Client: What is the target, and where does the binder sit on it?

Consultant: It is signal peptidase complex subunit 3 from Tetraselmis. The binder, a nanobody, is modelled against a site made mostly of beta strands. All structures and binding outcomes here are computed predictions, with no experiment behind them.

Client: The target sequence is: MHSVLVRANALLTFAGTTLSFMALGAMFTDFFHKSSPEVAMSIKSVERLYNTPSGNDEAYVVMDLQADLRSVFSWNTKQLFLFINVEYETNKNQLNQVVVFDKIVQTRESAVISNKKLRNKYNLVDQGRNLRGRQVNLTVTWQVMPIVGALYTQSQTFQATLPKEYVVSKGFRY

The starting nanobody is: EVQLVESGGGVVQPGGSLRLSCVASRITYILKAMAWYRQTPGNQRDWLATIFKSGRTNYADSVKGRFTVSRDNAKNTVYLQMNSLRPEDTALYYCRDIQYNYWGQGTLVTVSS

Predicted structure:
């Protein structure tokens, strides 16, 4: 009875030690993996930019996303979680962020994205009248989820400027 | 801040070819993504092509097969080779830095007989 528990504990310790070394080896080889993701994102058009009756500016934008994330995939890559934020600062709020798109990329082949009519999933709403002429950041983020090891995150930021005047019909194209 | 200057526009006959250049100055780094746009009278700017630092390219369906974008990273210059030009290709052509959202002044291309 006592020797069975000791031997069971030794096996679990050995298995844990071996798996730990294998995980460290995997992480070490992945450290030398070089990636060169290529991402371009811009505002294609602004369909609406207006002040609501409640006094809040709202914007409906169409964006162009071109991404090739195939080089981020290594033998140790399970999937990528891609998401896109629109970010800006105002006098009242130091940072405003709106998530406009997300996607799980599970294969290297599906890591090529060309979405020429990417609309904001949630309304871009300002708490005041701060969207006209506003310079915003479009930040594309991908979380790399490895098979073995810790998640890590990479991003690239693109600058865009909203129209200087409200847009209520026909849209504004870039 | 980057400064973009387009050149190479002019008048050409239908079926002809023209090569545009876009020089990026006032920077010490290589721009990650550059794009070409065109604007016809009375219309908004239309995307034509994008080229990445690596030389990878994407094209609009309207110009695929006729236009070729390339770059010379040593000169920080992007080129647009336009072949088999048609009268509907008459427009003001712009280059754009996608990352920092800078535009050039544009160069006029006229396709007419």
């Amino acid at each position: 009875m006592h020797s069975v528990l000791v031997r069971a504990n030794a096996l679990l310790t050995f298995a844990g030690t071996t798996l730990s070394f294998m995980a460290l080896g995997a992480m070490f080889t992945d450290f030398f993996h070089k990636s060169s993701p290529e991402v371009a994102m811009s505002i294609k058009s602004v369909e609406r930019l207006y002040n609501t009756p409640s006094g809040n500016d709202e914007a409906y934008v169409v964006m162009d996303l071109q991404a090739d994330l195939r080089s981020v995939f290594s033998w140790n890559t399970k999937q990528l979680f891609l998401f896109i934020n629109v970010e800006y600062e105002t006098n009242k709020n130091q940072l405003n962020q709106v998530v406009v798109f997300d996607k799980i990329v599970q294969t290297r082949e599906s890591a090529v994205i060309s979405n020429k009519k990417l609309r904001n999933k949630y309304n871009l709403v300002d708490q005041g009248r701060n969207l006209r002429g506003r310079q915003v950041n479009l930040t594309v983020t991908w979380q790399v989820m490895p098979i073995v090891g810790a998640l890590y995150t990479q991003s690239q930021t693109f600058q865009a400027t909203l129209p200087k005047e409200y847009v209520v019909s026909k849209g504004f194209r870039y | 801040e980057v400064q973009l200057v387009e050149s190479g526009g002019g008048v050409v006959q239908p079926g002809g070819s023209l090569r545009l250049s876009c020089v990026a100055s006032r920077i010490t780094y290589i721009l990650k993504a550059m794009a070409w746009y065109r604007q016809t009278p009375g219309n908004q700017r239309d995307w034509l092509a994008t080229i990445f630092k690596s030389g990878r390219t994407n094209y609009a369906d309207s110009v695929k097969g006729r236009f070729t974008v390339s770059r010379d990273n040593a000169k920080n210059t992007v080129y647009l080779q336009m072949n088999s030009l048609r009268p509907e290709d008459t427009a003001l052509y712009y280059c754009r830095d996608i990352q920092y959202n800078y535009w050039g002044q544009g160069t006029l291309v006229t396709v007419s007989s």

How do they meet?

Consultant: I number each chain sequentially, without an antibody scheme. In the binder's CDR2 loop, Thr50 and Asn58 hydrogen-bond to target Gln66, Phe52 and Ser54 meet the strand around target Glu38, and Arg56 forms a salt bridge with target Asp68. In CDR3, Ile98 and Gln99 lie against target Phe158. The framework touches target Gln66, Lys116, Arg173 and Tyr174. Every mutation is in the binder, and each candidate is compared with the reference, the best design so far.

Client: Is Ile98Gln bad news for binding?

Consultant: Yes, the prediction is far worse. Ile98 rests against target Ala40 and Phe158, whereas the glutamine candidate has no reliable docking position. A polar amide probably suits that nonpolar patch poorly.

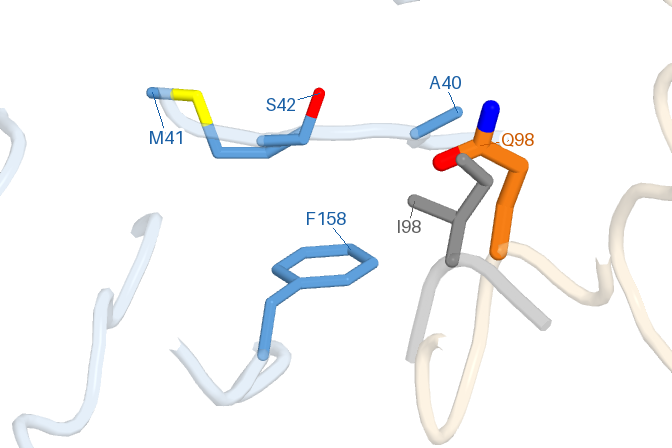
Ile98Gln near target Ala40 and Phe158, with the old side chain gray, the new one orange and target residues blue. In every panel, a dashed line is a polar contact in that particular model; the discussion ignores those that don't recur across predictions.

Client: Up, down or flat: how does Thr50Leu affect binding?

Consultant: Up, by a large predicted margin. Threonine's hydrogen bond to target Gln66 gives way to leucine packing against both Gln66 and Ala40. Binder Arg45 loses target Tyr174, and binder Trp47 loses target Gln66, but covering the alanine seems to be worth more. This candidate becomes the reference.

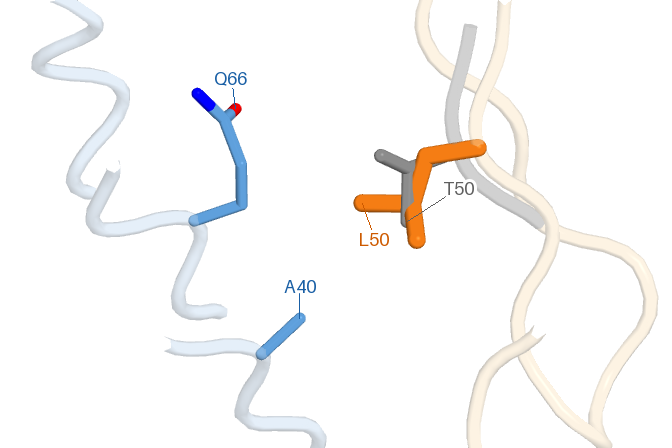
Thr50Leu beside target Ala40 and Gln66.

Client: I'm tempted to drop Ile98Pro. Would I miss a better binder?

Consultant: No, drop it; predicted binding falls sharply. Where isoleucine sits firmly on target Ala40 and Phe158, proline only grazes them and their neighbours. Its ring, tied back to the backbone, probably lacks the reach and may bend the loop.

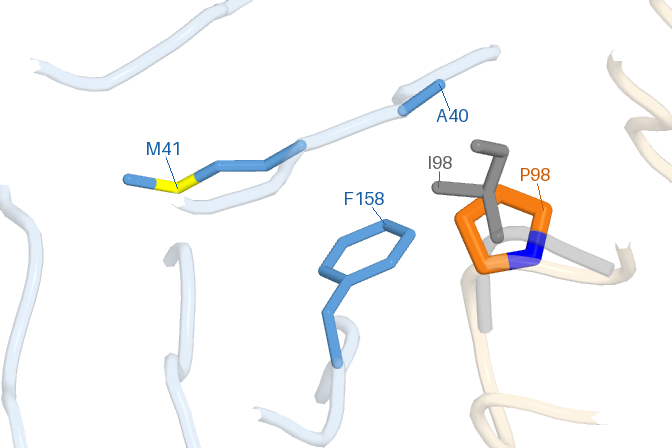
Ile98Pro with target Ala40, Met41 and Phe158.

Client: Is Lys32His, in CDR1, bad news?

Consultant: Yes, it is predicted to bind less well. Lysine brushes target Gln156, while histidine holds no lasting contact. Binder Gln99 gains hydrogen bonds to target Gln156 and the Thr157 backbone, so the contacts do not readily explain the decline.

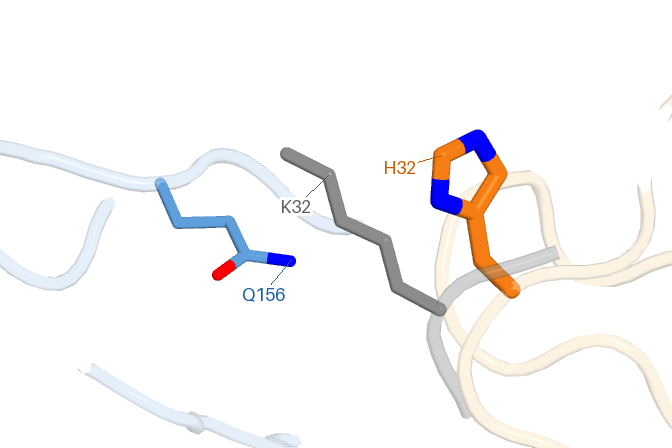
Lys32His near target Gln156.

Client: Up, down or flat for Asn101Gly, in CDR3?

Consultant: Down, in the prediction. Asparagine lightly touches target Gln159 and Ala160, and glycine gives that up. So little contact is lost that extra loop flexibility may also contribute.

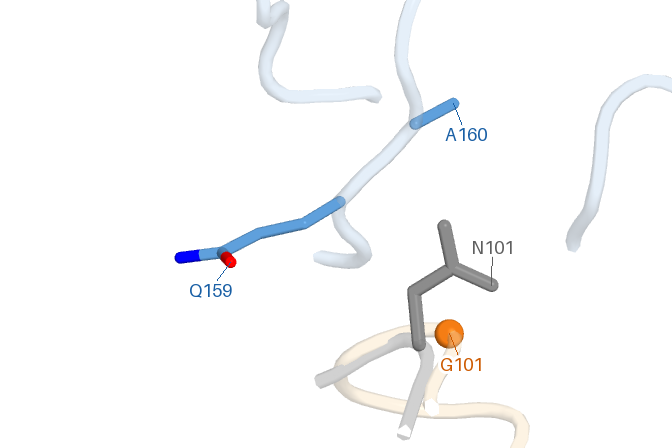
Asn101Gly with target Gln159 and Ala160.

Client: Would dropping Tyr100Asp mean missing a better binder?

Consultant: No, its predicted binding is much poorer. This CDR3 tyrosine only skims target Gln159, yet with aspartate the binder cannot be placed with confidence. That faint contact hardly explains the loss; perhaps the ring supports the loop's shape.

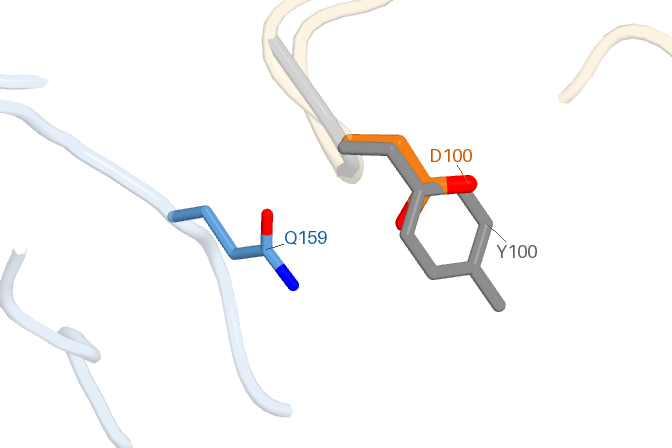
Tyr100Asp near target Gln159.

Client: Does Ile98Leu spell bad news?

Consultant: Yes, modelled binding declines. Isoleucine's packing on target Ala40 and Phe158 becomes a scatter of glancing contacts with those residues, Met41, Ser42 and Gln159. The two side chains share size and greasiness but branch differently, which suggests that shape matters here.

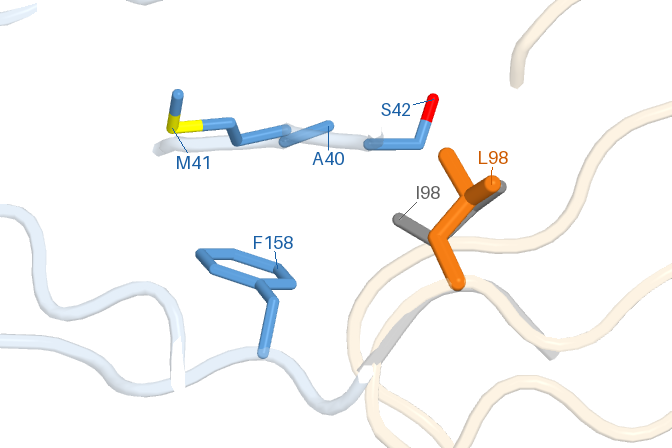
Ile98Leu among target Ala40, Met41, Ser42 and Phe158.

Client: Does Ile98Tyr send binding up, down or leave it flat?

Consultant: Up, as predicted binding improves. Tyrosine keeps the contacts with target Ala40 and Phe158 and extends to Ser42, which also gains a hydrogen bond from binder Arg96. The broad aromatic ring appears to cover more of the strand surface. The reference now carries Thr50Leu and Ile98Tyr.

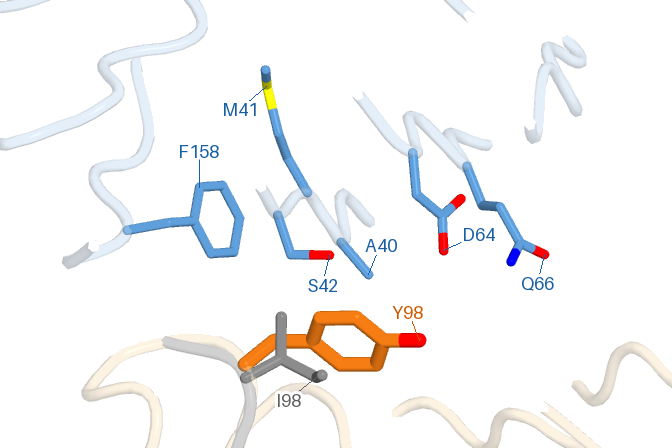
Ile98Tyr with target Ala40, Ser42, Phe158 and nearby residues.

Client: If I leave out Phe52Ile, do I lose a better binder?

Consultant: No, the computed result is far worse. Phenylalanine lies along target Glu38, Val39 and Ala40, and with isoleucine no dependable binding arrangement emerges. A flat ring can probably span this strand as a shorter, branched side chain cannot.

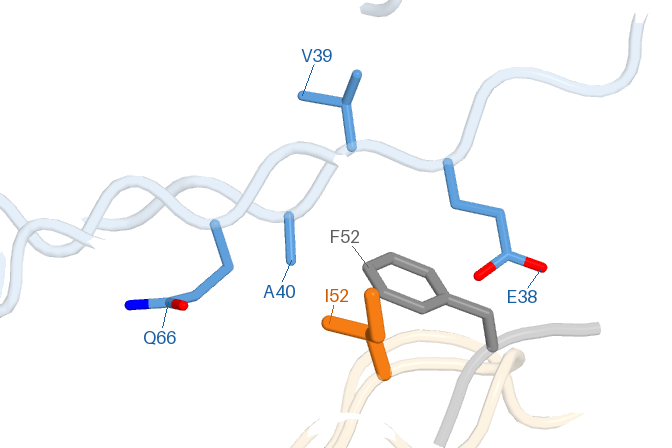
Phe52Ile beside target Glu38, Val39, Ala40 and Gln66.

Client: Is Phe52Asn bad news for the interface?

Consultant: Yes, a large loss is predicted. The ring that covers target Glu38 through Ala40 is gone, and the binder's placement is again uncertain. Since both a nonpolar and a polar replacement fail, the ring's size and shape seem important.

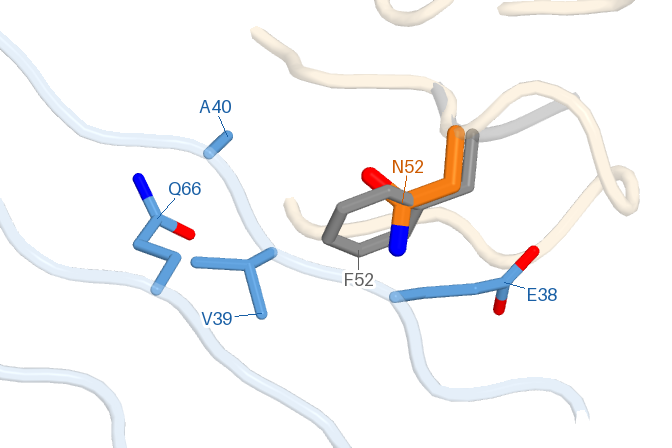
Phe52Asn laid onto the reference's pose, with target Glu38, Val39, Ala40 and Gln66.

Client: Up, down or flat with Leu50Asn?

Consultant: Down, steeply, in the model. Asparagine is close to leucine in size but makes only faint contact with target Ala40 and Gln66. Binder Phe52 picks up contact with that glutamine without rescuing the candidate. Leucine's nonpolar character is probably what counts.

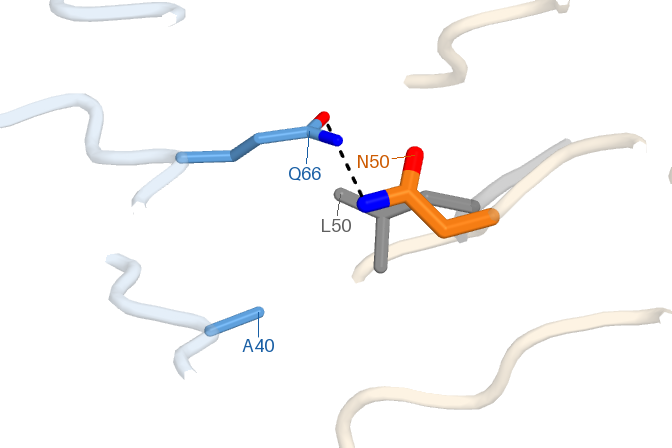
Leu50Asn next to target Ala40 and Gln66.

Client: I'm tempted to take Lys32Asp off the panel. Would I miss an improvement?

Consultant: No, it is expected to bind about the same, so the reference keeps lysine. Both side chains just brush target Gln156, and binder Arg56 adds packing against target Glu38. Charge seems to matter little here, although the histidine result shows that not every replacement is tolerated.

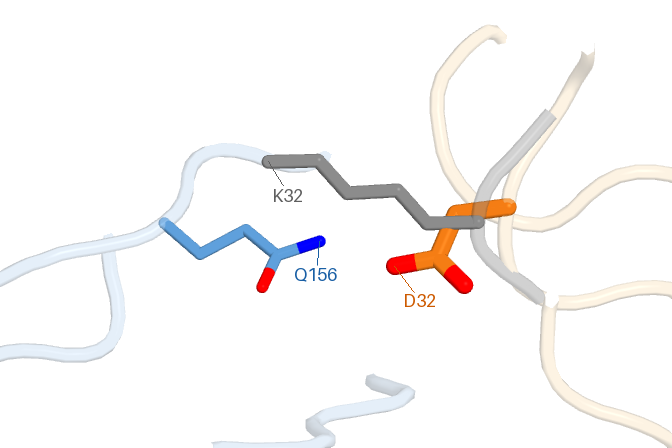
Lys32Asp near target Gln156.

Client: Should I take Tyr98Gln as bad news?

Consultant: Yes, predicted binding is much weaker. Glutamine retains target Ala40 but loses Ser42 and Phe158. New packing by binder Arg56, Tyr100 and Asn101 does not compensate, which points to the value of covering the target's phenylalanine.

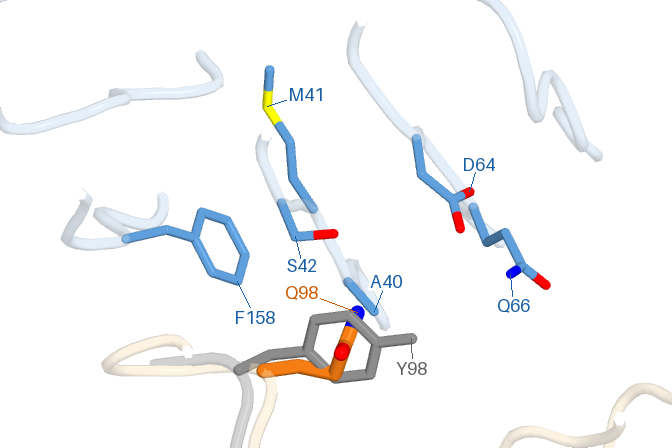
Tyr98Gln with target Ala40, Ser42, Phe158 and their neighbours.

Client: And Tyr98His: up, down or flat?

Consultant: Down, and the predicted fall is large. Of tyrosine's partners, histidine also keeps only target Ala40, although binder Tyr100 and Asn101 gain contacts with target Gln159, and Asn101 with target Ser42. A smaller, more polar ring apparently cannot bridge the patch.

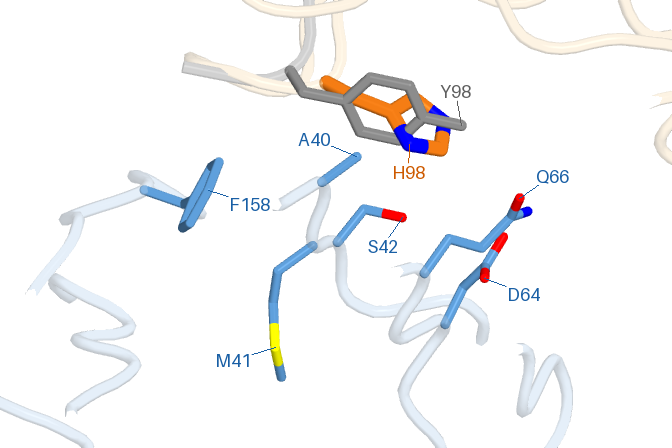
Tyr98His amid target residues including Ala40, Ser42 and Phe158.

Client: Would setting Leu50Arg aside cost me a better binder?

Consultant: No, modelled binding drops heavily. Arginine forms a salt bridge with target Asp64 and still meets Gln66, but leaves Ala40. Binder Trp47 also loses target Lys116, and binder Asn58 its hydrogen bond to target Gln66. The long, charged side chain seems to disturb more than its salt bridge repays.

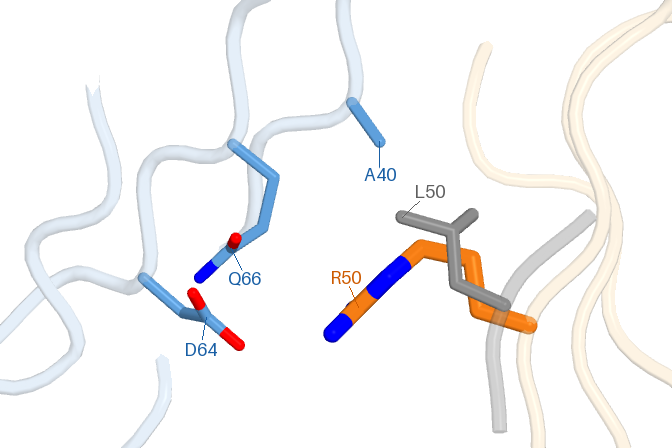
Leu50Arg with target Ala40, Asp64 and Gln66.

Client: Is Ser54Pro bad news for binding?

Consultant: Yes, it is computed to be far worse. Serine hydrogen-bonds to target Glu38 through both backbone and side chain. Proline, with neither an amide hydrogen nor a hydroxyl, merely leans against it, which likely accounts for much of the loss. Binder Tyr98 also slips off target Ser42.

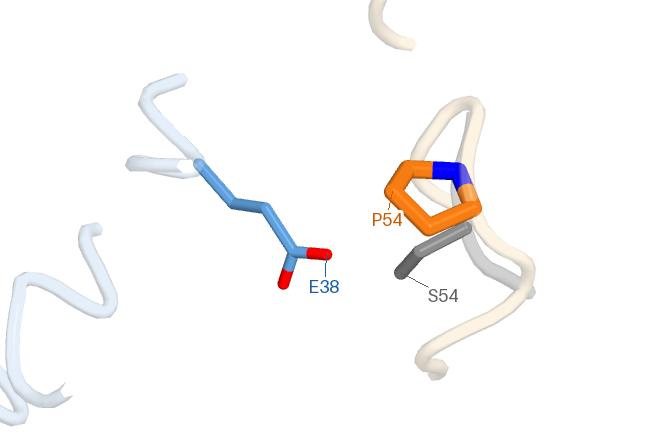
Ser54Pro beside target Glu38.

Client: Up, down or flat for Ser54Asp?

Consultant: Flat, by prediction, so serine stays. Aspartate keeps the backbone hydrogen bond to target Glu38 but brings two negative charges close. New hydrogen bonds, from binder Arg56 to the target Ser36 backbone and from binder Tyr98 to target Asp64, may offset that, as may Arg56 moving clear of the positive target Arg70. Alongside proline, this suggests the backbone bond matters more than the hydroxyl.

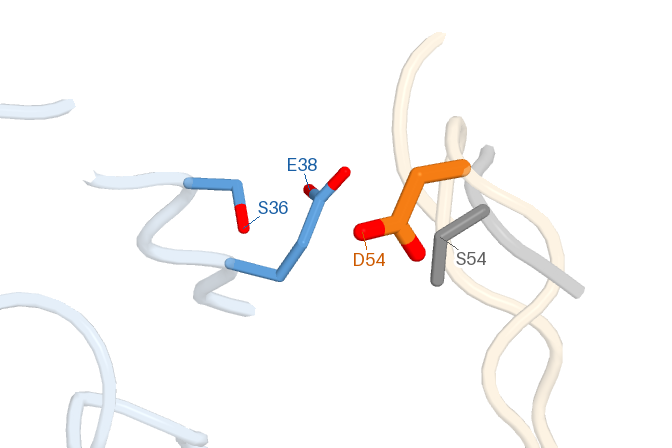
Ser54Asp with target Ser36 and Glu38.

Client: If I drop Leu50Glu, am I missing a better binder?

Consultant: No, the prediction is much worse. Leucine's fit against target Ala40 and Gln66 gives way to a complex too uncertain to read contacts from. Burying a charge beside the alanine is probably costly.

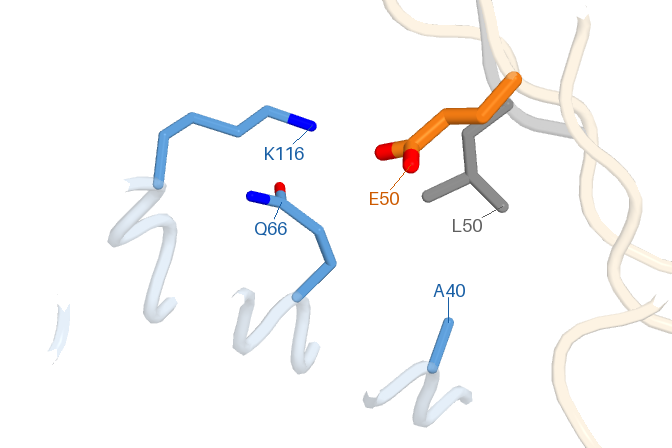
Leu50Glu near target Ala40, Gln66 and Lys116.

Client: Which design is best overall?

Consultant: The one carrying Thr50Leu and Ile98Tyr. It is predicted to bind far better than the start, with a confidently modelled interface. Its sequence is: EVQLVESGGGVVQPGGSLRLSCVASRITYILKAMAWYRQTPGNQRDWLALIFKSGRTNYADSVKGRFTVSRDNAKNTVYLQMNSLRPEDTALYYCRDYQYNYWGQGTLVTVSS

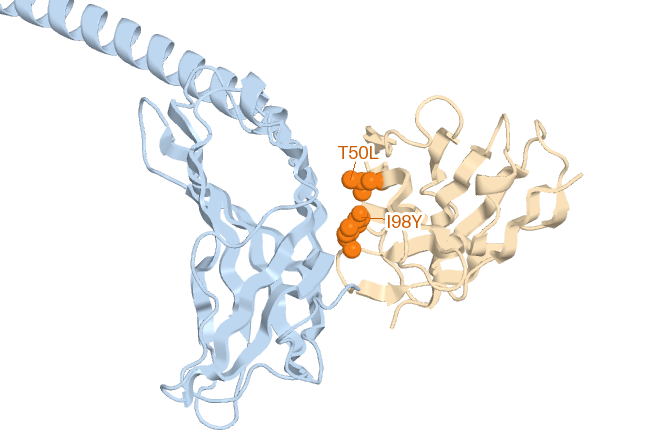
The final complex, with the target pale blue, the binder pale orange and the Thr50Leu and Ile98Tyr side chains as orange spheres.

Client: So what does this target want from a binder?

Consultant: The predictions favor close, largely nonpolar packing around target Ala40 from three binder positions: leucine at 50, also meeting target Gln66; phenylalanine at 52, lying along the strand; and tyrosine at 98, reaching target Ser42 and Phe158. At binder position 54 they favor a residue that preserves the backbone hydrogen bond to target Glu38.

Polar contacts surround this core, though no mutation tests them directly: binder Arg56 with target Glu38 and Asp68, Asn58 with target Gln66, Arg96 with target Ser42, and Gln99 backbone to backbone with target Gln159.

In the binder, the predictions argue against polar or charged residues at 50, losing the ring at 52, smaller or more polar replacements for tyrosine at 98, and proline at 54 or 98. They also favor keeping Tyr100 and Asn101 and avoiding histidine at 32, since even lightly touching positions can be costly to change.